The site on this putative pre-16S rRNA nuclease posed a problem of mixed chemistry. Its largely helical surface interleaves aliphatic side chains with acidic and basic ones, so a binder had to cover nonpolar patches without stranding the charges beside them. All structures and outcomes described here came from a structural model and remain predictions, untested by measurement.

Target sequence: MRVMGLDVGEKRIGIALSDETGTIAQGKGIYRRRTLEEDTKHLAEKVQEWGVVRIVVGLPLNMDGTEGKQARTVREFARALGEAAGIPVELWDERLTSAEAERVLLEADLSRRKRRRMRDELAAVLILQSWLDAHRGSARVESQARRP

Starting binder, a two-helix miniprotein of 69 residues: SAAEEYALMMLVIYLVTQIGTAFRGLRAAEEEVRRTGSRRAARLVRIYKREIRRLKRQLKRAAKALNAQ

Each variant was built on the incumbent, the best design up to that point, and compared with it. Residues numbered above 69 belong to the target; lower numbers are the binder's unless marked otherwise.

## Variant 1

Ile13→Phe, Gly20→Gln and Phe23→Asn altered helix 1, where Ile13 lay against Met118, Leu122 and Val125, Gly20 grazed Ser98 and Ala101, and Phe23 rested on Glu100. The variant matched the incumbent in silico and was set aside. Phe13 shifted toward Leu126 and Gln20 hydrogen-bonded to the Thr97 backbone, perhaps offsetting packing lost at positions 16, 17 and 23.

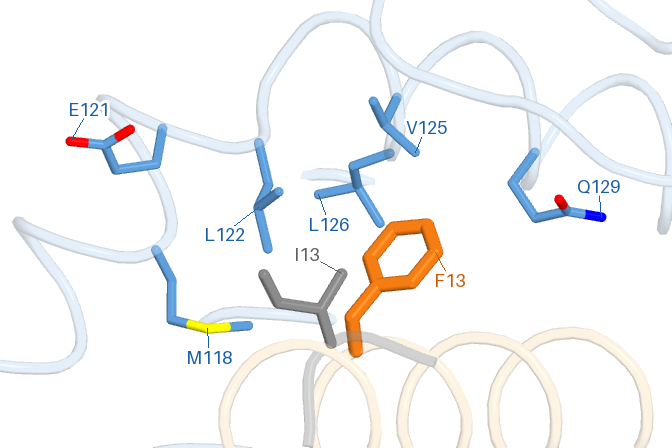
Ile13→Phe near Met118, Leu122, Val125 and Leu126, with the old side chain gray, the new one orange and target residues blue. Throughout, dashed lines are the polar contacts of just the one model drawn; the text follows the consensus of the predictions, so the two can differ.

## Variant 2

Thr17→Phe enlarged a helix 1 residue that touched Val125. The result was expected to be a much weaker binder. No reliable complex emerged, suggesting that the ring had no room against the target helix.

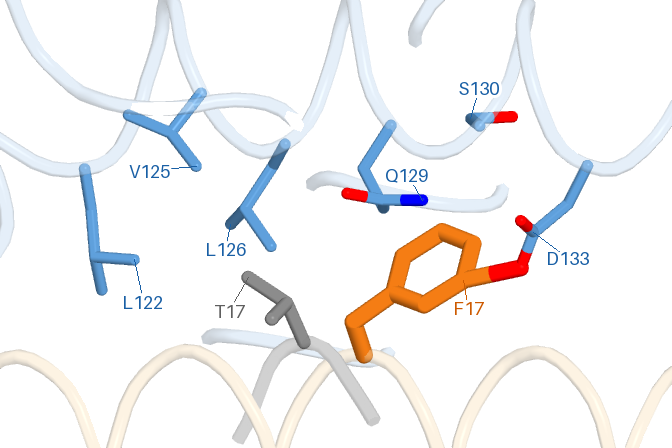
Thr17→Phe beside Val125, Leu126 and Gln129.

## Variant 3

On helix 2, Lys56→Arg changed a residue skimming Val104, and Leu66→Gln one nestled against Leu110, Lys114 and Met118. The pair underperformed severely in silico. The model could not place the binder with confidence; a polar amide on that nonpolar patch was the likelier cause.

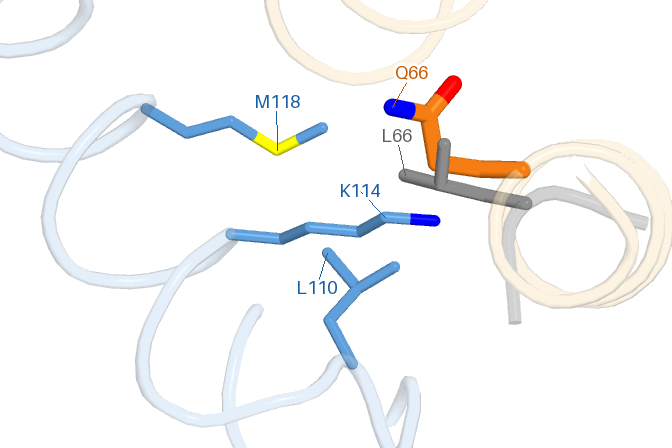
Leu66→Gln with Leu110, Lys114 and Met118.

## Variant 4

Arg27→His removed a helix 1 salt bridge to Glu100, while Leu59→Phe and Ala63→Asp changed helix 2 residues that brushed Val104 and sat on Leu110, respectively. A far weaker binder was expected. Its position was uncertain, possibly because a carboxylate against Leu110 would shed water without gaining a partner.

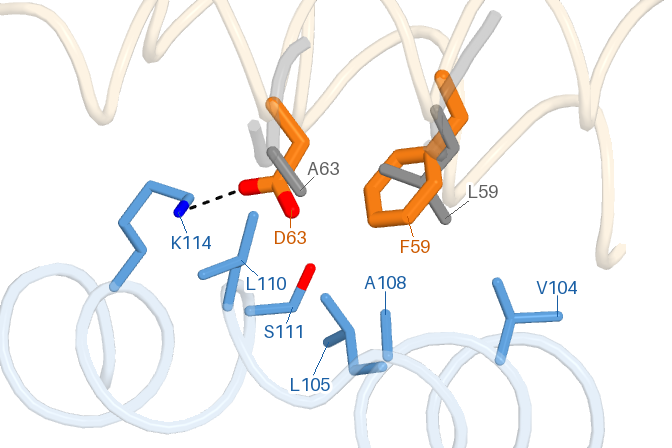
Ala63→Asp and Leu59→Phe near Val104, Ala108 and Leu110.

## Variant 5

Ile13→Lys, Arg24→Leu and Leu66→Val replaced the residues covering Leu122, pairing with Asp133 and resting on Leu110, respectively. In silico, the variant fell far below the incumbent. It had no dependable binding mode, and a buried charge, a lost salt bridge or reduced packing could each have contributed.

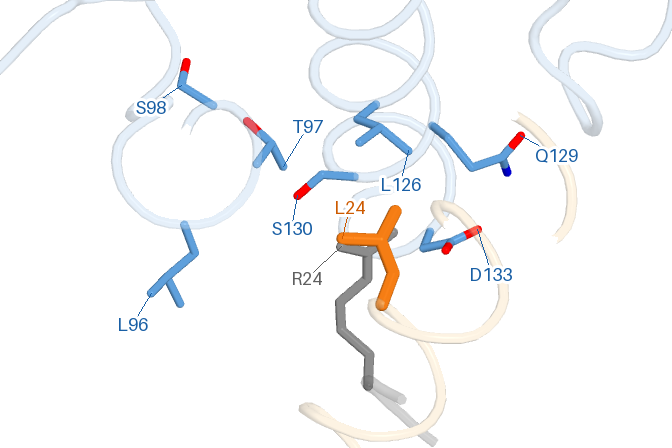
Arg24→Leu near Ser130 and Asp133.

## Variant 6

Arg24→Val removed helix 1 contacts with Ser130 and Asp133, and Leu59→Phe enlarged the residue near Val104. This combination underperformed in silico. Val24 met Leu96 and Thr97, and Phe59 reached Val104 and Ala108, but the added packing apparently could not replace the salt bridge.

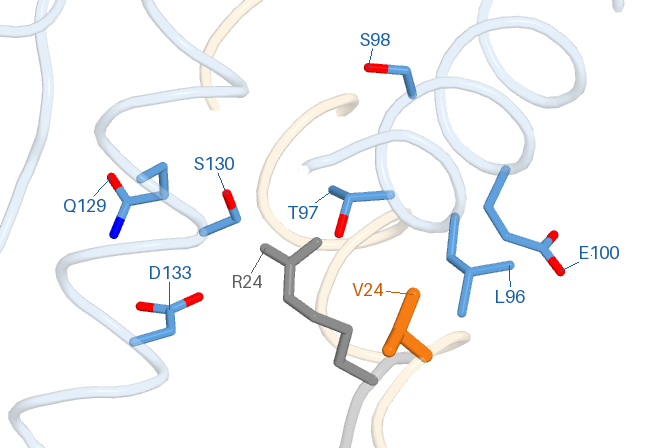
Arg24→Val among Leu96, Thr97, Ser130 and Asp133.

## Variant 7

Leu44→Asp put a charge on helix 2 where leucine had covered Val141, Glu142 and Ala145. Predicted binding hardly changed, and the incumbent stayed. Asp44 made no lasting contact and its neighbors loosened, implying that this patch contributed little.

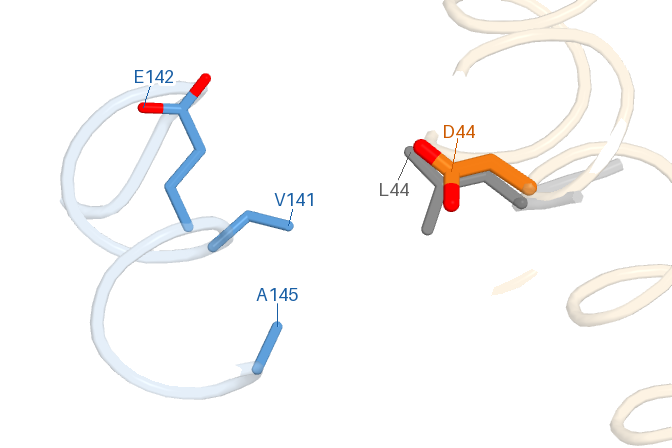
Leu44→Asp opposite Val141, Glu142 and Ala145.

## Variant 8

Met10→Gln changed a helix 1 residue that scarcely reached Glu121. The variant was expected to be a stronger binder and became the incumbent. Gln10 hydrogen-bonded to Glu121, probably giving the carboxylate a donor that methionine could not supply.

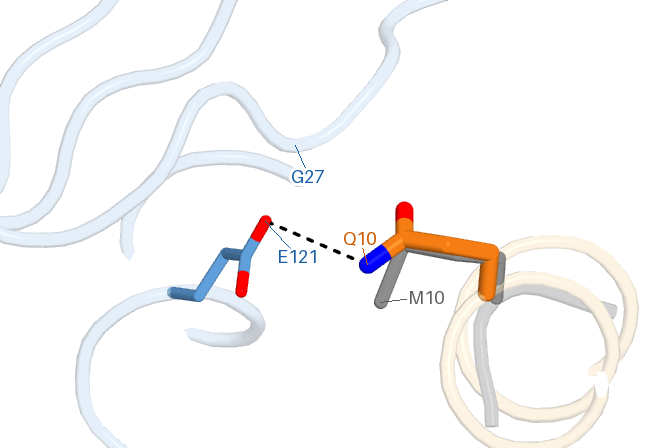
Met10→Gln with target Gly27 and Glu121.

## Variant 9

Tyr14→Phe and Phe23→His altered helix 1 residues lying on target Ile24 and Glu100. The variant drew level in silico and was not retained. His23 gained a hydrogen bond to Glu100 while Phe14 lost its contact, changes that may have canceled.

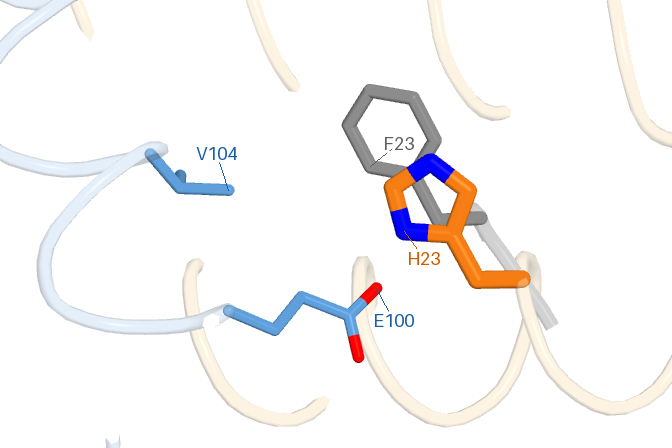
Phe23→His near Glu100 and Val104.

## Variant 10

Phe23→Lys changed the residue on Glu100, Leu66→Phe the one on Leu110 and Lys114, and Gln69→Val the terminal loop residue grazing Lys114. Together they outperformed the incumbent in silico and were carried forward. Lys23 formed a salt bridge with Glu100, and Phe66 kept its packing while its backbone hydrogen-bonded to Lys114. Lys56 and Lys60 also paired with Glu107 and Asp109, so better charge matching may have helped, though no mutation was isolated.

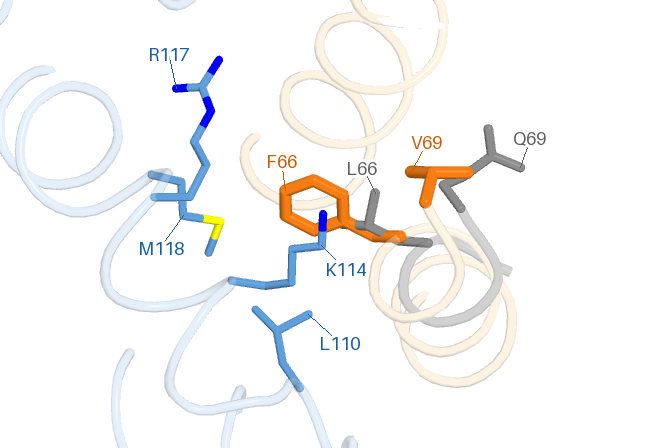
Leu66→Phe and Gln69→Val near Leu110 and Lys114.

## Variant 11

Arg24→Gln, Leu59→Ile and Asn67→Asp altered the partner of Asp133, a contact with Ala108, and a helix 2 residue hydrogen-bonded to Asp109 and Ser111. The expectation was a weaker binder. Gln24 and Ile59 made only glancing contacts, Asp67 lost the Asp109 backbone bond, and Lys23 left Glu100. The missing polar links probably mattered.

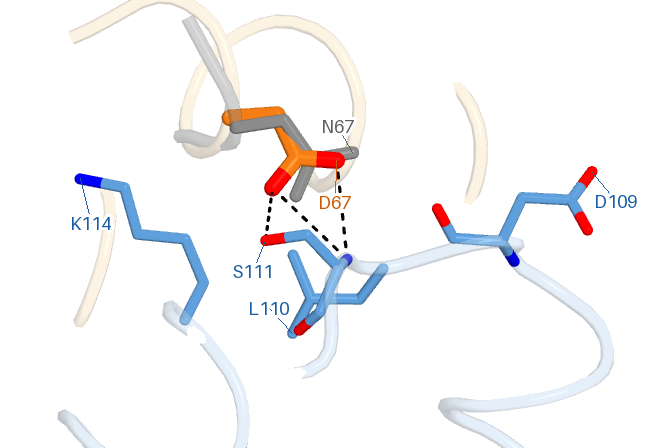
Asn67→Asp beside Asp109, Leu110 and Ser111.

## Variant 12

Ile13→Met and Thr17→Ala changed consecutive turns of helix 1. Both residues had touched Val125, and Ile13 also met Met118, Glu121 and Leu122. The pair outperformed the incumbent in silico and replaced it. Met13 retained those three partners, Ala17 met Gln129, Val16 reached Leu126, and Gln10 bonded to the backbone of target Gly27. Removing two β-branched side chains may have let the helix seat better.

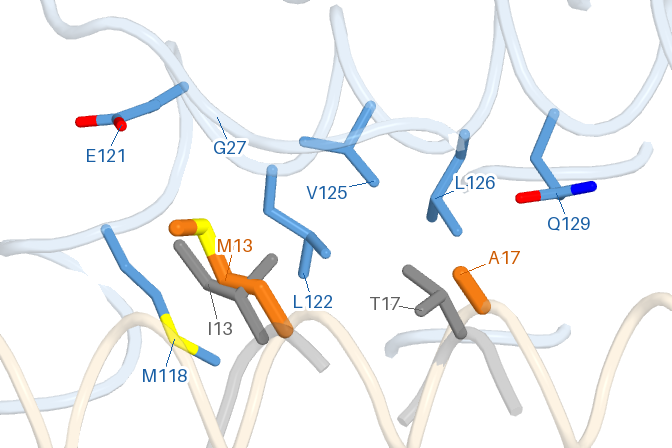
Ile13→Met and Thr17→Ala facing Met118, Leu122, Val125 and Gln129.

## Variant 13

Arg27→Lys shortened a partner of Glu100, and Phe66→Leu reverted the residue on Leu110 and Lys114. Expected binding was similar, so neither was kept. Lys27 lost the salt bridge while Leu66 preserved the packing, suggesting that neither that bridge nor the ring was essential.

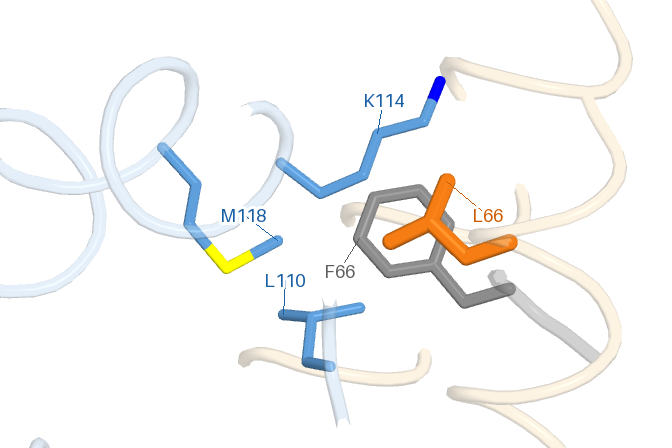
Phe66→Leu with Leu110, Lys114 and Met118.

## Variant 14

In helix 1, Val16→Ile enlarged a residue surrounded by Ala101, Leu105, Leu122 and Leu126, and Thr21→His replaced a hydrogen-bond partner of Asp133. The variant underperformed in silico. His21 kept the bond, but Ile16 traded Ala101 for Val104, which Ile19 released, and the Lys60–Asp109 pair broke. Extra bulk may have displaced the helix.

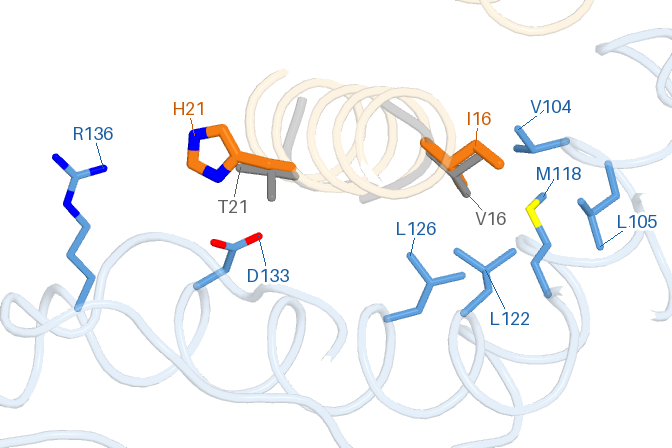
Val16→Ile and Thr21→His near Val104, Leu105, Leu122 and Asp133.

## Variant 15

Arg40→Ile, on helix 2, changed a residue barely reaching Glu142, and Val69→Asn one skimming Arg113 and Lys114. They made no clear difference in silico and were dropped. Neither new residue engaged firmly, as befits peripheral positions.

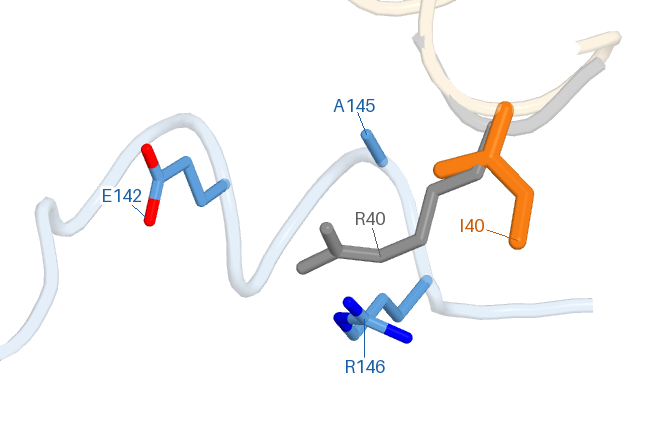
Arg40→Ile near Glu142, Ala145 and Arg146.

## Variant 16

Ala17→Ser, Leu44→Tyr and Lys60→Pro replaced contacts with Gln129, with Glu142 and Ala145, and with Asp109, respectively. The variant tied in silico, leaving the incumbent in place. Ser17 touched the target lightly, Tyr44 moved to Val141 and Pro60 met Ala108. The contacts did not explain why a helical proline and three lost salt bridges were tolerated.

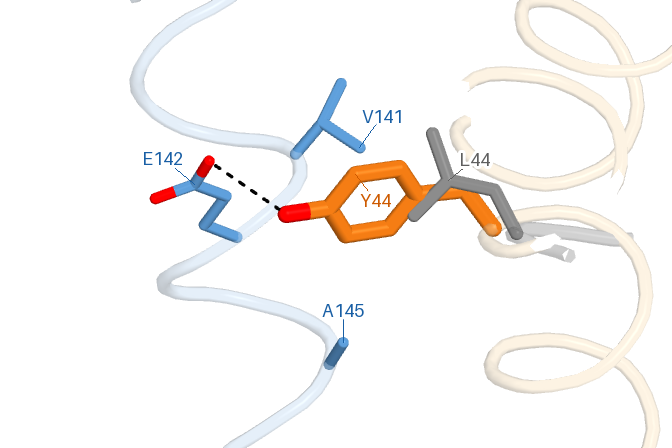
Leu44→Tyr opposite Val141, Glu142 and Ala145.

## Variant 17

Thr21→Lys changed a partner of Asp133, Gly25→Tyr a helix 1 position without stable contacts, and Asn67→His the residue bonded to Asp109 and Ser111. The design was expected to be a markedly weaker binder. Lys21 paired with Asp133 and Tyr25 found no partner, while His67 lost all of asparagine's hydrogen bonds. That loss, with looser packing at positions 16 and 17, was a plausible cause.

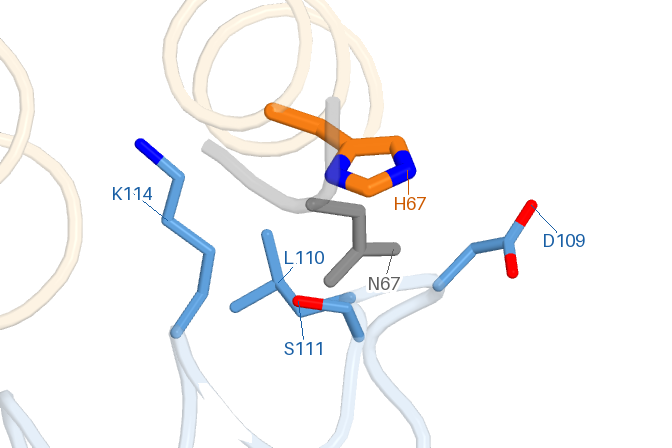
Asn67→His beside Asp109, Leu110 and Ser111.

## Variant 18

Tyr6→Arg replaced a helix 1 residue hydrogen-bonded to Glu121. It performed on a par with the incumbent in silico and was not adopted. Arg6 bonded to the backbone of target Gly27 and paired with Glu121, but Gln10 lost its bond to that carboxylate, so one donor seemingly displaced another.

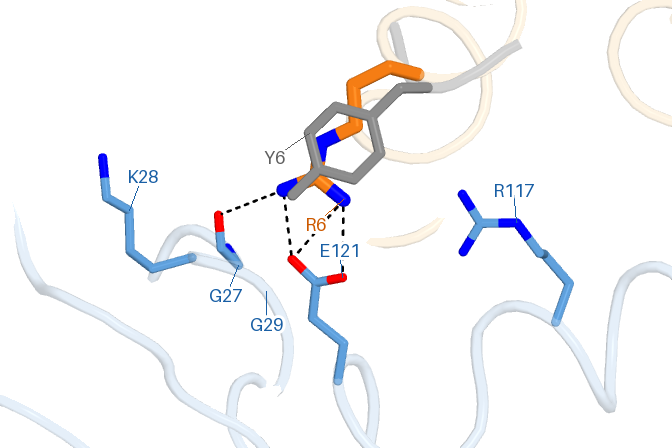
Tyr6→Arg near target Gly27, Arg117 and Glu121.

## Variant 19

Arg40→Gln neutralized the residue at the fringe of Glu142. Predicted binding stayed about the same, and the incumbent stood. Gln40 had no consistent partner, again suggesting a dispensable position.

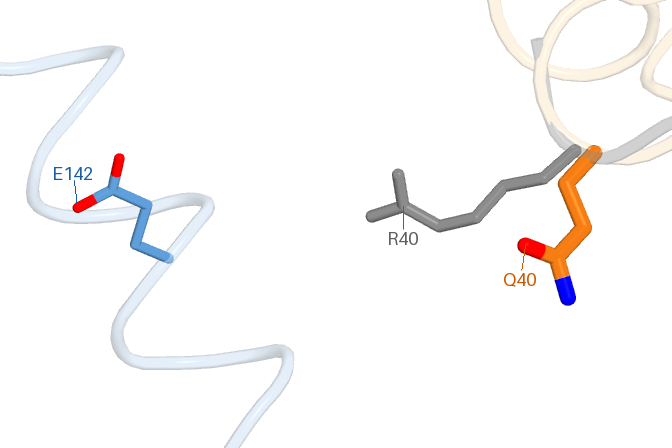
Arg40→Gln near Glu142.

## The resulting design

The best design was variant 12, carrying Met10→Gln, Ile13→Met, Thr17→Ala, Phe23→Lys, Leu66→Phe and Gln69→Val. It was expected to be a far stronger binder than the starting design, and its interface was modeled with confidence.

Final sequence: SAAEEYALMQLVMYLVAQIGTAKRGLRAAEEEVRRTGSRRAARLVRIYKREIRRLKRQLKRAAKAFNAV

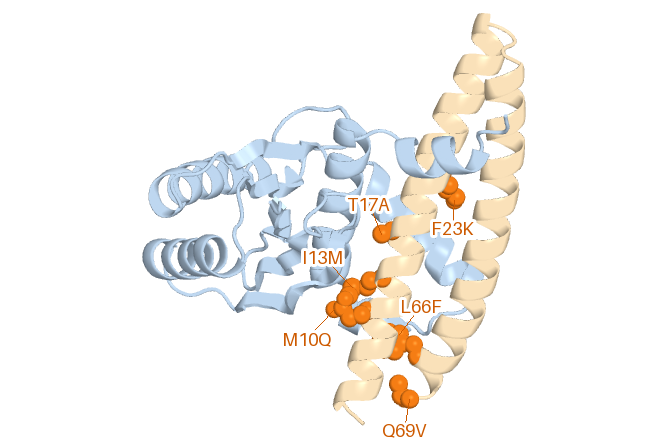
The final complex, with the target pale blue, the binder pale orange and side chains that differ from the start as orange spheres.

Along helix 1, the predictions favored nonpolar side chains against Met118, Leu122 and Leu105, notably Met13 and a compact Val16, with a small residue at 17. Around them, they favored a hydrogen-bond donor for Glu121, such as Gln10, and Arg24 for Asp133. On helix 2, they favored Ala63 and either leucine or phenylalanine at 66 against Leu110, with Asn67 bonding to the Asp109–Ser111 loop. Positions 40, 44 and 69 appeared permissive, as did the salt bridges from 27, 56 and 60.

The clearest substitution to avoid was a bulky ring at 17. The predictions also disfavored charge at 13 or 63, a polar residue at 66, and replacement of Arg24 or Asn67, although each of these was seen only alongside other mutations.